Shaping a nanobody against a Bradymonadales LysR domain

The target is a LysR substrate-binding domain-containing protein from Bradymonadales, possibly just one domain of it: MAAFNRGIENEILISNYARALHHREADIALRNFRPTDTKLVARKIRDERVHLYATPAYLECLGNPTTLGDLSRANYLGFNRAPDLREHLNSLGLTLTPLNFPVLTENHLMLWELVKQGAGNGLMMESVGDAEPGVQRVLSEIEPFLMPKWFVSRREVQTSRRVRVVFDMVWEGLGGGRG

The starting nanobody is: QVQLQESGGGLVMTGGSLRLSCAVSGRTISRYSMAWFRQAPGKEREFVSGMKGFGDSTYSADSVKDRFTISRDKTKNTVYLQMNSLKPEDTAVYYCAATEKRYLGPRTEPEDYSYWGQGTQVTVSS

Predicted starting complex, target first:
């Protein structure tokens, strides 16, 4: 479960990993962006595959869309302040405007819950979205979006045994460094 | 398949301006997100400014965001870096880079880019 107030970061539901992290005093974090603070060190684990998902009920409400025009009428649940998603979808042939983004929040967990409740199309990592039985992929025939995953620690503790053990567990669990 | 060729580097005085060009051949630039990176002697290659292949979104490093502007001309299949108010610390080899990968958010790491030019030297003298 990602920490709610850490911006766009997804804190983990990494199965089988030590949850001994002291999140209130954590020296370690997972982020979807490279930090700019020079007191932090970061290592990119991998690019995550990300798709759009919706409930079958929502898609039925749209008339079981099969065209980009049909999908241009949908609600999209994403970041209103970062127009990347809208611009990206429009580059594929959709005609979205800010009106297609009715929810004004940067809370990823809230957005995902709204998707699961049938409020619209929303982004989720493949590993989470494909495992959610109440949703299905939208636009599954196109290449997935890519979002980076960064392992971040404070510079003064990056060589500690504890940080290294956690890094190794996360690295192996996420397949980091595998070709 | 796609090739990138930088030009427009040179020697310039502190406070001066240069415009770098990156000619793209083999494919149209609208397929690519484009970026400029730079590498000073003894330092790692660092992100300068980038532009998504879709829309008009641009991103710049904090150290240059008020001075450098990335742009493109689709008819000339060329990406530009307008550099104003140059400082000696801007001295570096500047590289143009491109990727067709569908990234969300700004991409500021060299490994995010698949294609690279040969670089053009910019030297800012006192």
């Amino acid at each position: 479960m990602a920490a709610f107030n850490r911006g766009i970061e997804n804190e983990i539901l990494i199965s089988n990993y030590a949850r001994a992290l002291h999140h209130r005093e954590a020296d370690i974090a997972l982020r979807n962006f490279r930090p700019t603070d020079t007191k932090l060190v970061a290592r990119k684990i991998r690019d995550e595959r990300v798709h759009l998902y919706a409930t079958p009920a929502y898609l039925e409400c749209l008339g079981n869309p099969t065209t980009l025009g049909d999908l241009s009428r949908a609600n999209y649940l994403g970041f209103n302040r970062a127009p990347d998603l809208r611009e990206h979808l429009n580059s594929l042939g959709l005609t979205l405007t800010p009106l297609n983004f009715p929810v004004l929040t940067e809370n990823h967990l809230m957005l995902w819950e709204l998707v699961k409740q049938g409020a619209g199309n929303g982004l989720m990592m493949e590993s989470v979205g494909d495992a959610e039985p109440g949703v299905q992929r939208v636009l599954s025939e196109i290449e997935p979006f890519l979002m980076p995953k960064w392992f971040v620690s404070r510079r003064e503790v990056q060589t500690s045994r504890r940080v290294r053990v956690v890094f190794d567990m996360v690295w192996e669990g996420l397949g980091g460094g595998r070709g | 398949q796609v090739q990138l060729q930088e030009s427009g580097g040179g020697l310039v005085m502190t406070g001066g301006s240069l415009r770098l060009s990156c000619a793209v051949s083999g494919r149209t630039i609208s397929r690519y997100s484009m970026a400029w990176f730079r590498q000073a002697p003894g330092k790692e290659r660092e992100f300068v400014s980038g532009m998504k292949g879709f829309g008009d979104s641009t991103y710049s490093a904090d150290s240059v965001k008020d001075r450098f502007t990335i742009s493109r001309d689709k008819t000339k299949n060329t990406v530009y870096l307008q550099m104003n108010s140059l400082k000696p610390e801007d001295t570096a080899v500047y590289y143009c880079a491109a990727t067709e990968k569908r990234y969300l958010g700004p991409r500021t790491e060299p490994e995010d880019y698949s294609y690279w030019g040969q670089g053009t030297q910019v030297t800012v003298s006192s």

Residues are numbered sequentially along each chain, not by an antibody scheme. The site spans the target's strand F145 to P148, nearby D47 and W150, loop residue R34, and a helix carrying D84, E87 and H88. The binder's CDR3 lies along the strand, while its CDR2 meets the helix.

All structures and binding effects here are computed, and none is measured. Each step alters the incumbent, the best design so far, and is compared with it.

Q: What does P106F, in CDR3, do?

A: Predicted affinity is higher, and the swap is kept. Neither side chain holds a steady target contact, so the cause is unclear. Binder Y103 gains packing on target D47 and binder L104 on target V50, while binder R102 loses target F145. Removing proline may let the loop settle differently.

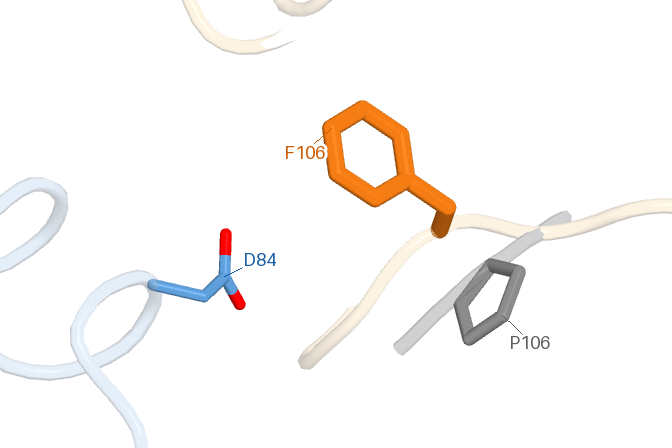
P106F near target D84, with the old side chain gray, the new one orange and target residues blue. The close-ups each come from a single predicted structure, whose polar contacts are dashed; the description keeps to bonds found in a majority of the models.

Q: What about K101V, R102Y and L104K together in CDR3?

A: The variant is inferior by the score and cannot be placed confidently. In the incumbent, K101 forms a salt bridge with target D47, R102 forms one with target E143, and L104 rests on target V50, F145 and M147. Losing those charges or burying a lysine could each be costly.

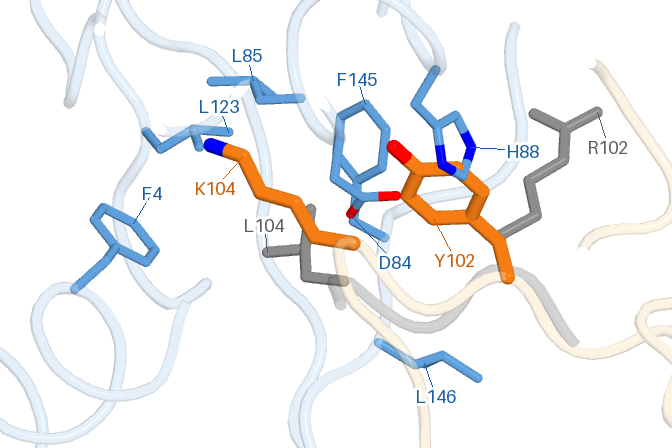
R102Y and L104K, laid onto the earlier pose, near target H88, L123, F145 and L146.

Q: How does K101R fare alone?

A: Predicted affinity is lower, with no reliable pose. Lysine pairs with target D47 and leans on target L146. Arginine keeps the charge, so its broader tip may be the difficulty.

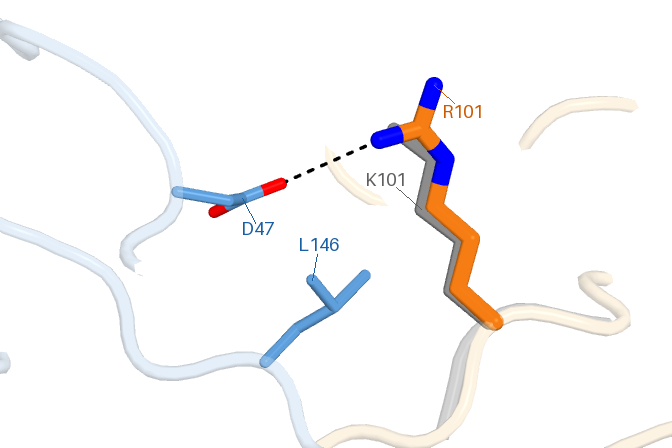
K101R beside target D47 and L146.

Q: What follows from D112H, late in CDR3?

A: This design is inferior by the score, and its placement is uncertain. Aspartate bridges to target K44 but sits near the like charge of target D47. Histidine would remove both attraction and repulsion, and its ring may fit poorly.

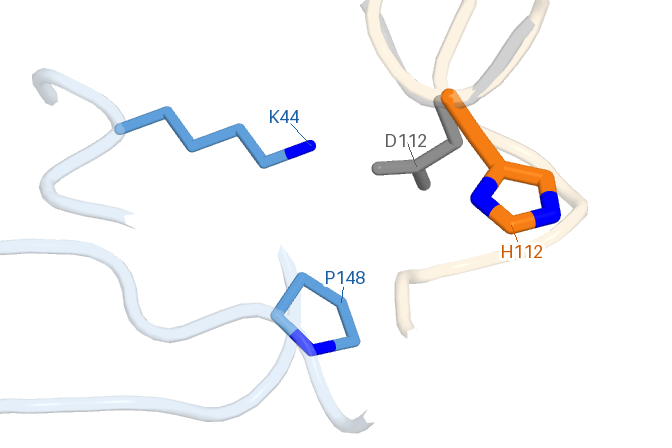
D112H, laid onto the earlier pose, near target K44 and P148.

Q: And E109G, also in CDR3?

A: Predicted affinity drops, and no dependable pose emerges. Glutamate lies against target R34 and W150. Glycine has no side chain, which probably leaves that patch uncovered in this design.

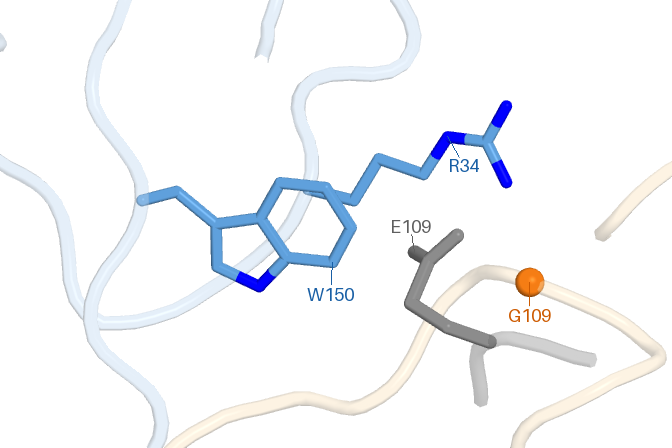
E109G beside target R34 and W150.

Q: What happens with R107K in CDR3?

A: Predicted affinity is far lower, and the pose is unresolved. Arginine hydrogen-bonds to the backbone of target N32 and lies on target P148. Lysine is also positive, but may lack the reach and flat tip to do both.

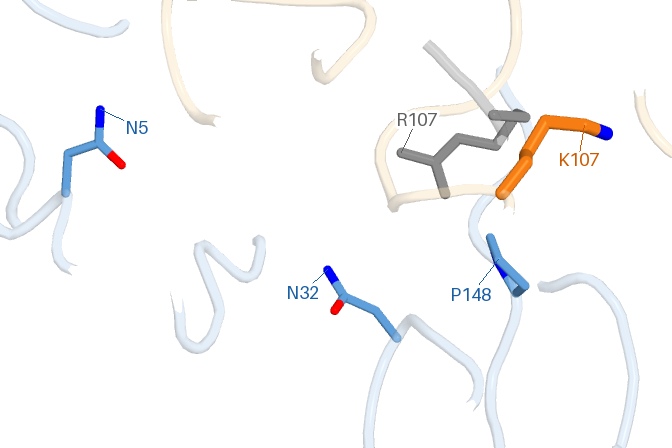
R107K among target N5, N32 and P148.

Q: What does R102Y do by itself?

A: It is far inferior by the score, with no trustworthy pose. Besides pairing with target E143, arginine contacts target H88 and L92, and its backbone bonds to that of target L146. A bulky, rigid ring may not fit between helix and strand.

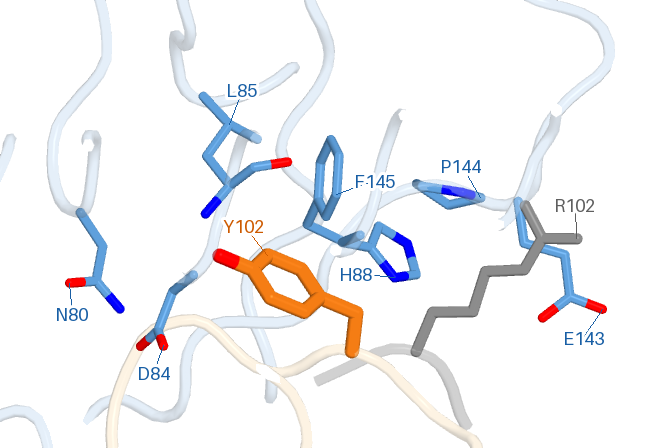
R102Y near target H88, E143, P144 and F145.

Q: How do K101R, Y103S and D112E perform together?

A: Predicted affinity is lower, and the binder finds no clear placement. Y103 hydrogen-bonds to target K44 and D47 and covers target L146 and P148, a surface serine is too small to span. However, K101R already loses alone, so the blame cannot be apportioned.

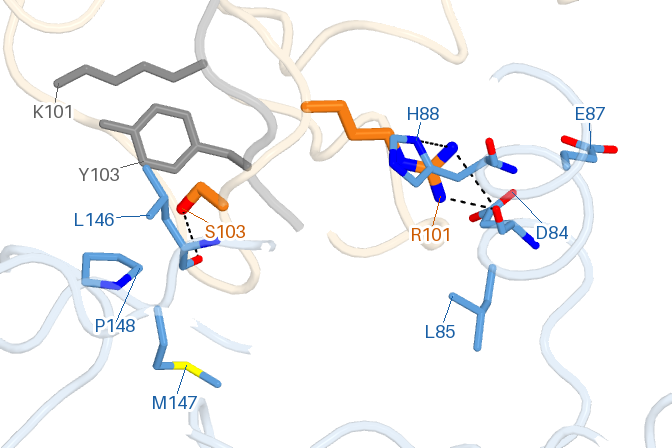
Y103S and K101R near target H88, L146, M147 and P148.

Q: What about Y103I?

A: By the score it is far inferior, and its pose is uncertain. Isoleucine is hydrophobic, but its short, branched shape probably cannot replace a flat ring across target D47, L146 and P148.

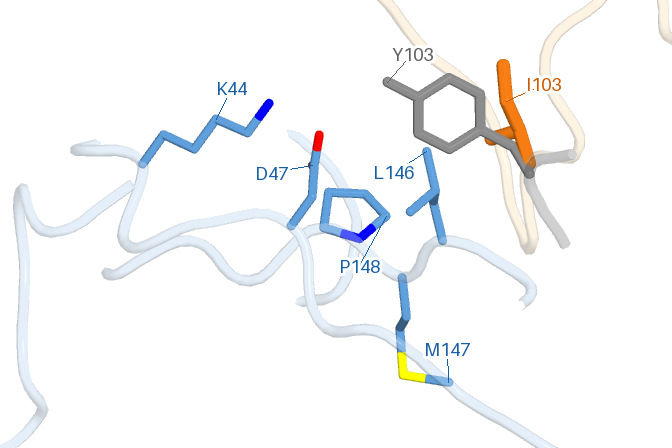
Y103I near target K44, D47, L146 and P148.

Q: What comes of E100D, R102N and Y103F, all in CDR3?

A: Predicted affinity is far higher, and all three enter the incumbent. N102 gives up the salt bridge but hydrogen-bonds to target H88 and the backbone of target E143 and P144, keeping the backbone link to target L146. A short amide seems well suited to these polar groups.

F103 loses tyrosine's hydrogen bonds yet stays on target L146, and position 100 has no steady contact before or after. Binder R107 gains bonds to target D47 and the L146 backbone, while binder L104 leaves target V50. No single swap can be credited.

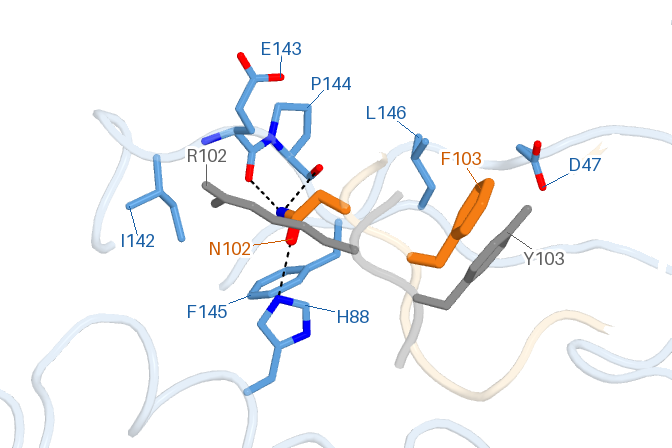
R102N and Y103F near target D47, H88, E143, P144 and L146.

Q: What if E109G is paired with D112N?

A: The pair is superior by the score and is carried forward. G109 abandons target R34 and W150. N112 only grazes target P148, shedding both the salt bridge to target K44 and the repulsion from target D47.

The pose shifts: the backbones of binder D56 and S57 bond to target E87, and binder K101 pairs with target D47 as binder R107 lets go. Binder E111 now covers target R34 and W150, which may explain why glycine is tolerated here. Since E109G loses on an earlier incumbent, its effect appears to depend on context.

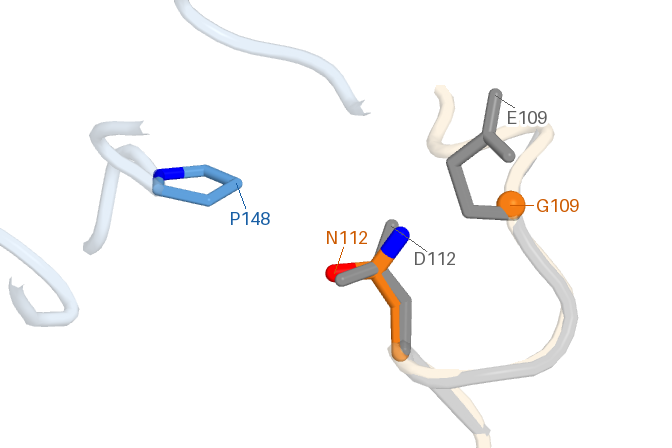
E109G and D112N, with the old binder laid onto the new pose, near target P148.

Q: How do L104F, F106L and R107K fare in CDR3?

A: Predicted affinity falls sharply, with no convincing pose. In the incumbent, L104 nestles against target L123 and F145, F106 touches target D84, and R107 still holds target N32 and P148. Phenylalanine might crowd position 104, but R107K loses badly alone on an earlier incumbent and could suffice.

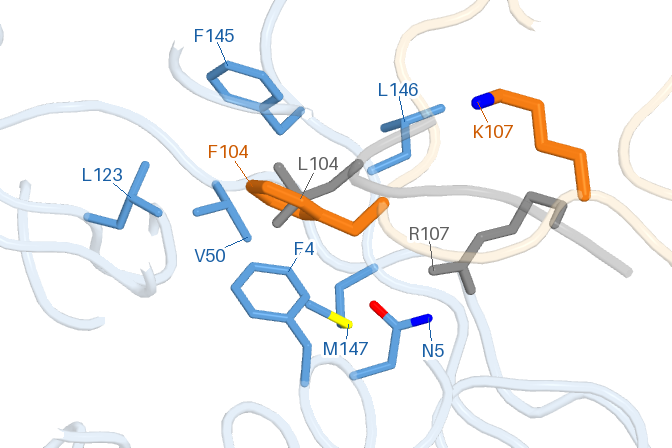
L104F and R107K near target N5, L123, F145 and M147.

Q: What do G109D and E111D do in the same loop?

A: The result is far inferior by the score. D109 forms salt bridges with target R34 and K44 and touches target W150, while the shorter D111 loses target R34 and W150. The pose moves, and despite new contacts elsewhere, binder D56 and S57 lose their bonds to target E87. The added salt bridges may come at the expense of CDR2's hold.

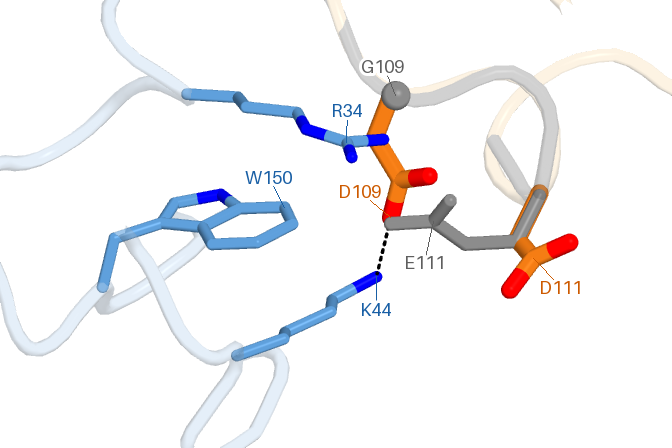
G109D and E111D, with the old binder laid onto the new pose, near target R34, K44 and W150.

Q: And T108Q, in CDR3?

A: Predicted affinity is much lower, and the placement is unreliable. Threonine merely brushes target R6, so contacts do not explain the loss. Its branched side chain may help shape the loop.

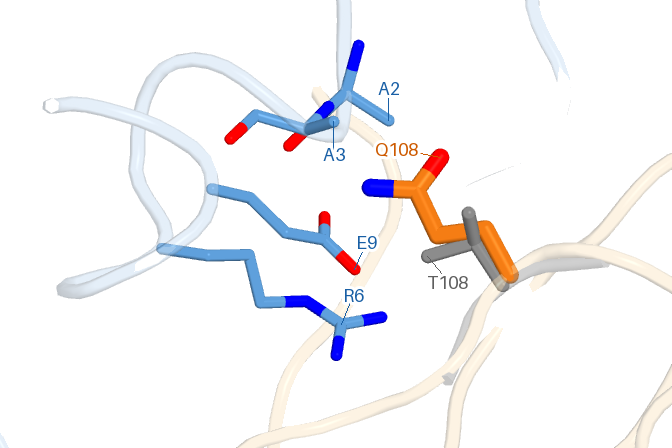
T108Q, laid onto the earlier pose, near target A2, A3, R6 and E9.

Q: What is the effect of F103H?

A: The variant is far inferior by the score and has no settled pose. Phenylalanine now spreads over target D47, L146 and P148. Histidine's smaller, more polar ring probably covers this largely nonpolar surface less well.

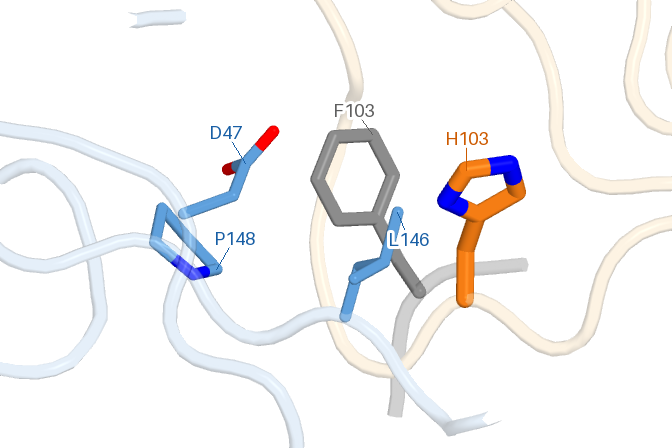
F103H beside target D47, L146 and P148.

Q: What does F54Y do in CDR2?

A: Predicted affinity is higher, and the swap is kept. Tyrosine preserves the ring's packing on target E87 and H88 and adds target D84. Its hydroxyl may suit this polar helix face, though no new hydrogen bond appears.

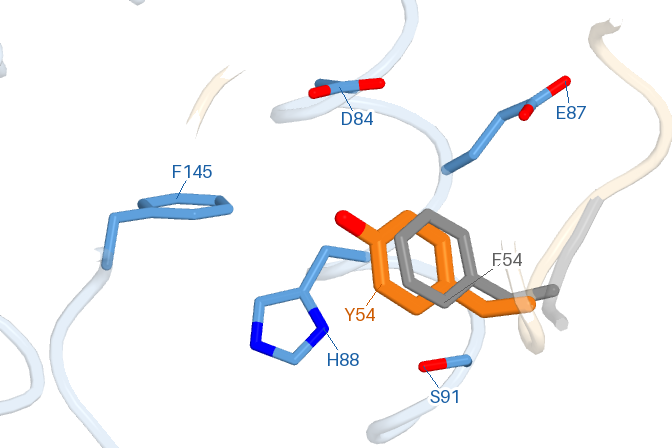
F54Y near target D84, E87, H88 and S91.

The best design carries F54Y, E100D, R102N, Y103F, P106F, E109G and D112N. It is far superior to the start by the score, and its predicted interface is confident: QVQLQESGGGLVMTGGSLRLSCAVSGRTISRYSMAWFRQAPGKEREFVSGMKGYGDSTYSADSVKDRFTISRDKTKNTVYLQMNSLKPEDTAVYYCAATDKNFLGFRTGPENYSYWGQGTQVTVSS

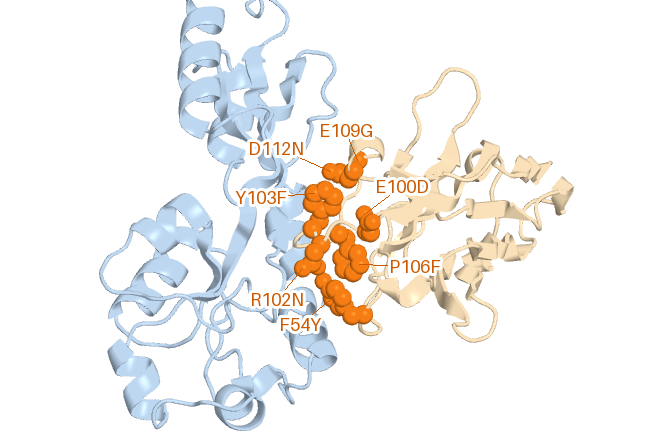
The final complex, with the target pale blue, the binder pale orange and changed side chains as orange spheres.

Q: What does this target want from a binder?

A: The predictions favor a CDR3 whose backbone pairs with target L146 through positions 102 and 104. Along it, they favor lysine at 101 for target D47, a compact amide at 102 for the backbone around target P144, a six-membered aromatic ring at 103 over target L146 and P148, and leucine at 104 against target L123, F145 and M147. Arginine at 107 reaches target E9, N32 and P148, and glutamate at 111 covers target R34 and W150. Phenylalanine at 106 and threonine at 108 may act through loop shape, and glycine at 109 is favored only alongside asparagine at 112.

On the target's helix, the favored CDR2 has K52 pairing with target D84, tyrosine at 54, and D56 and S57 bonding to target E87.

The predictions disfavor exchanging lysine and arginine at 101 or 107, tyrosine at 102, isoleucine or histidine at 103, glutamine at 108, histidine at 112, and new salt bridges that come with CDR2 losing its bonds to the helix.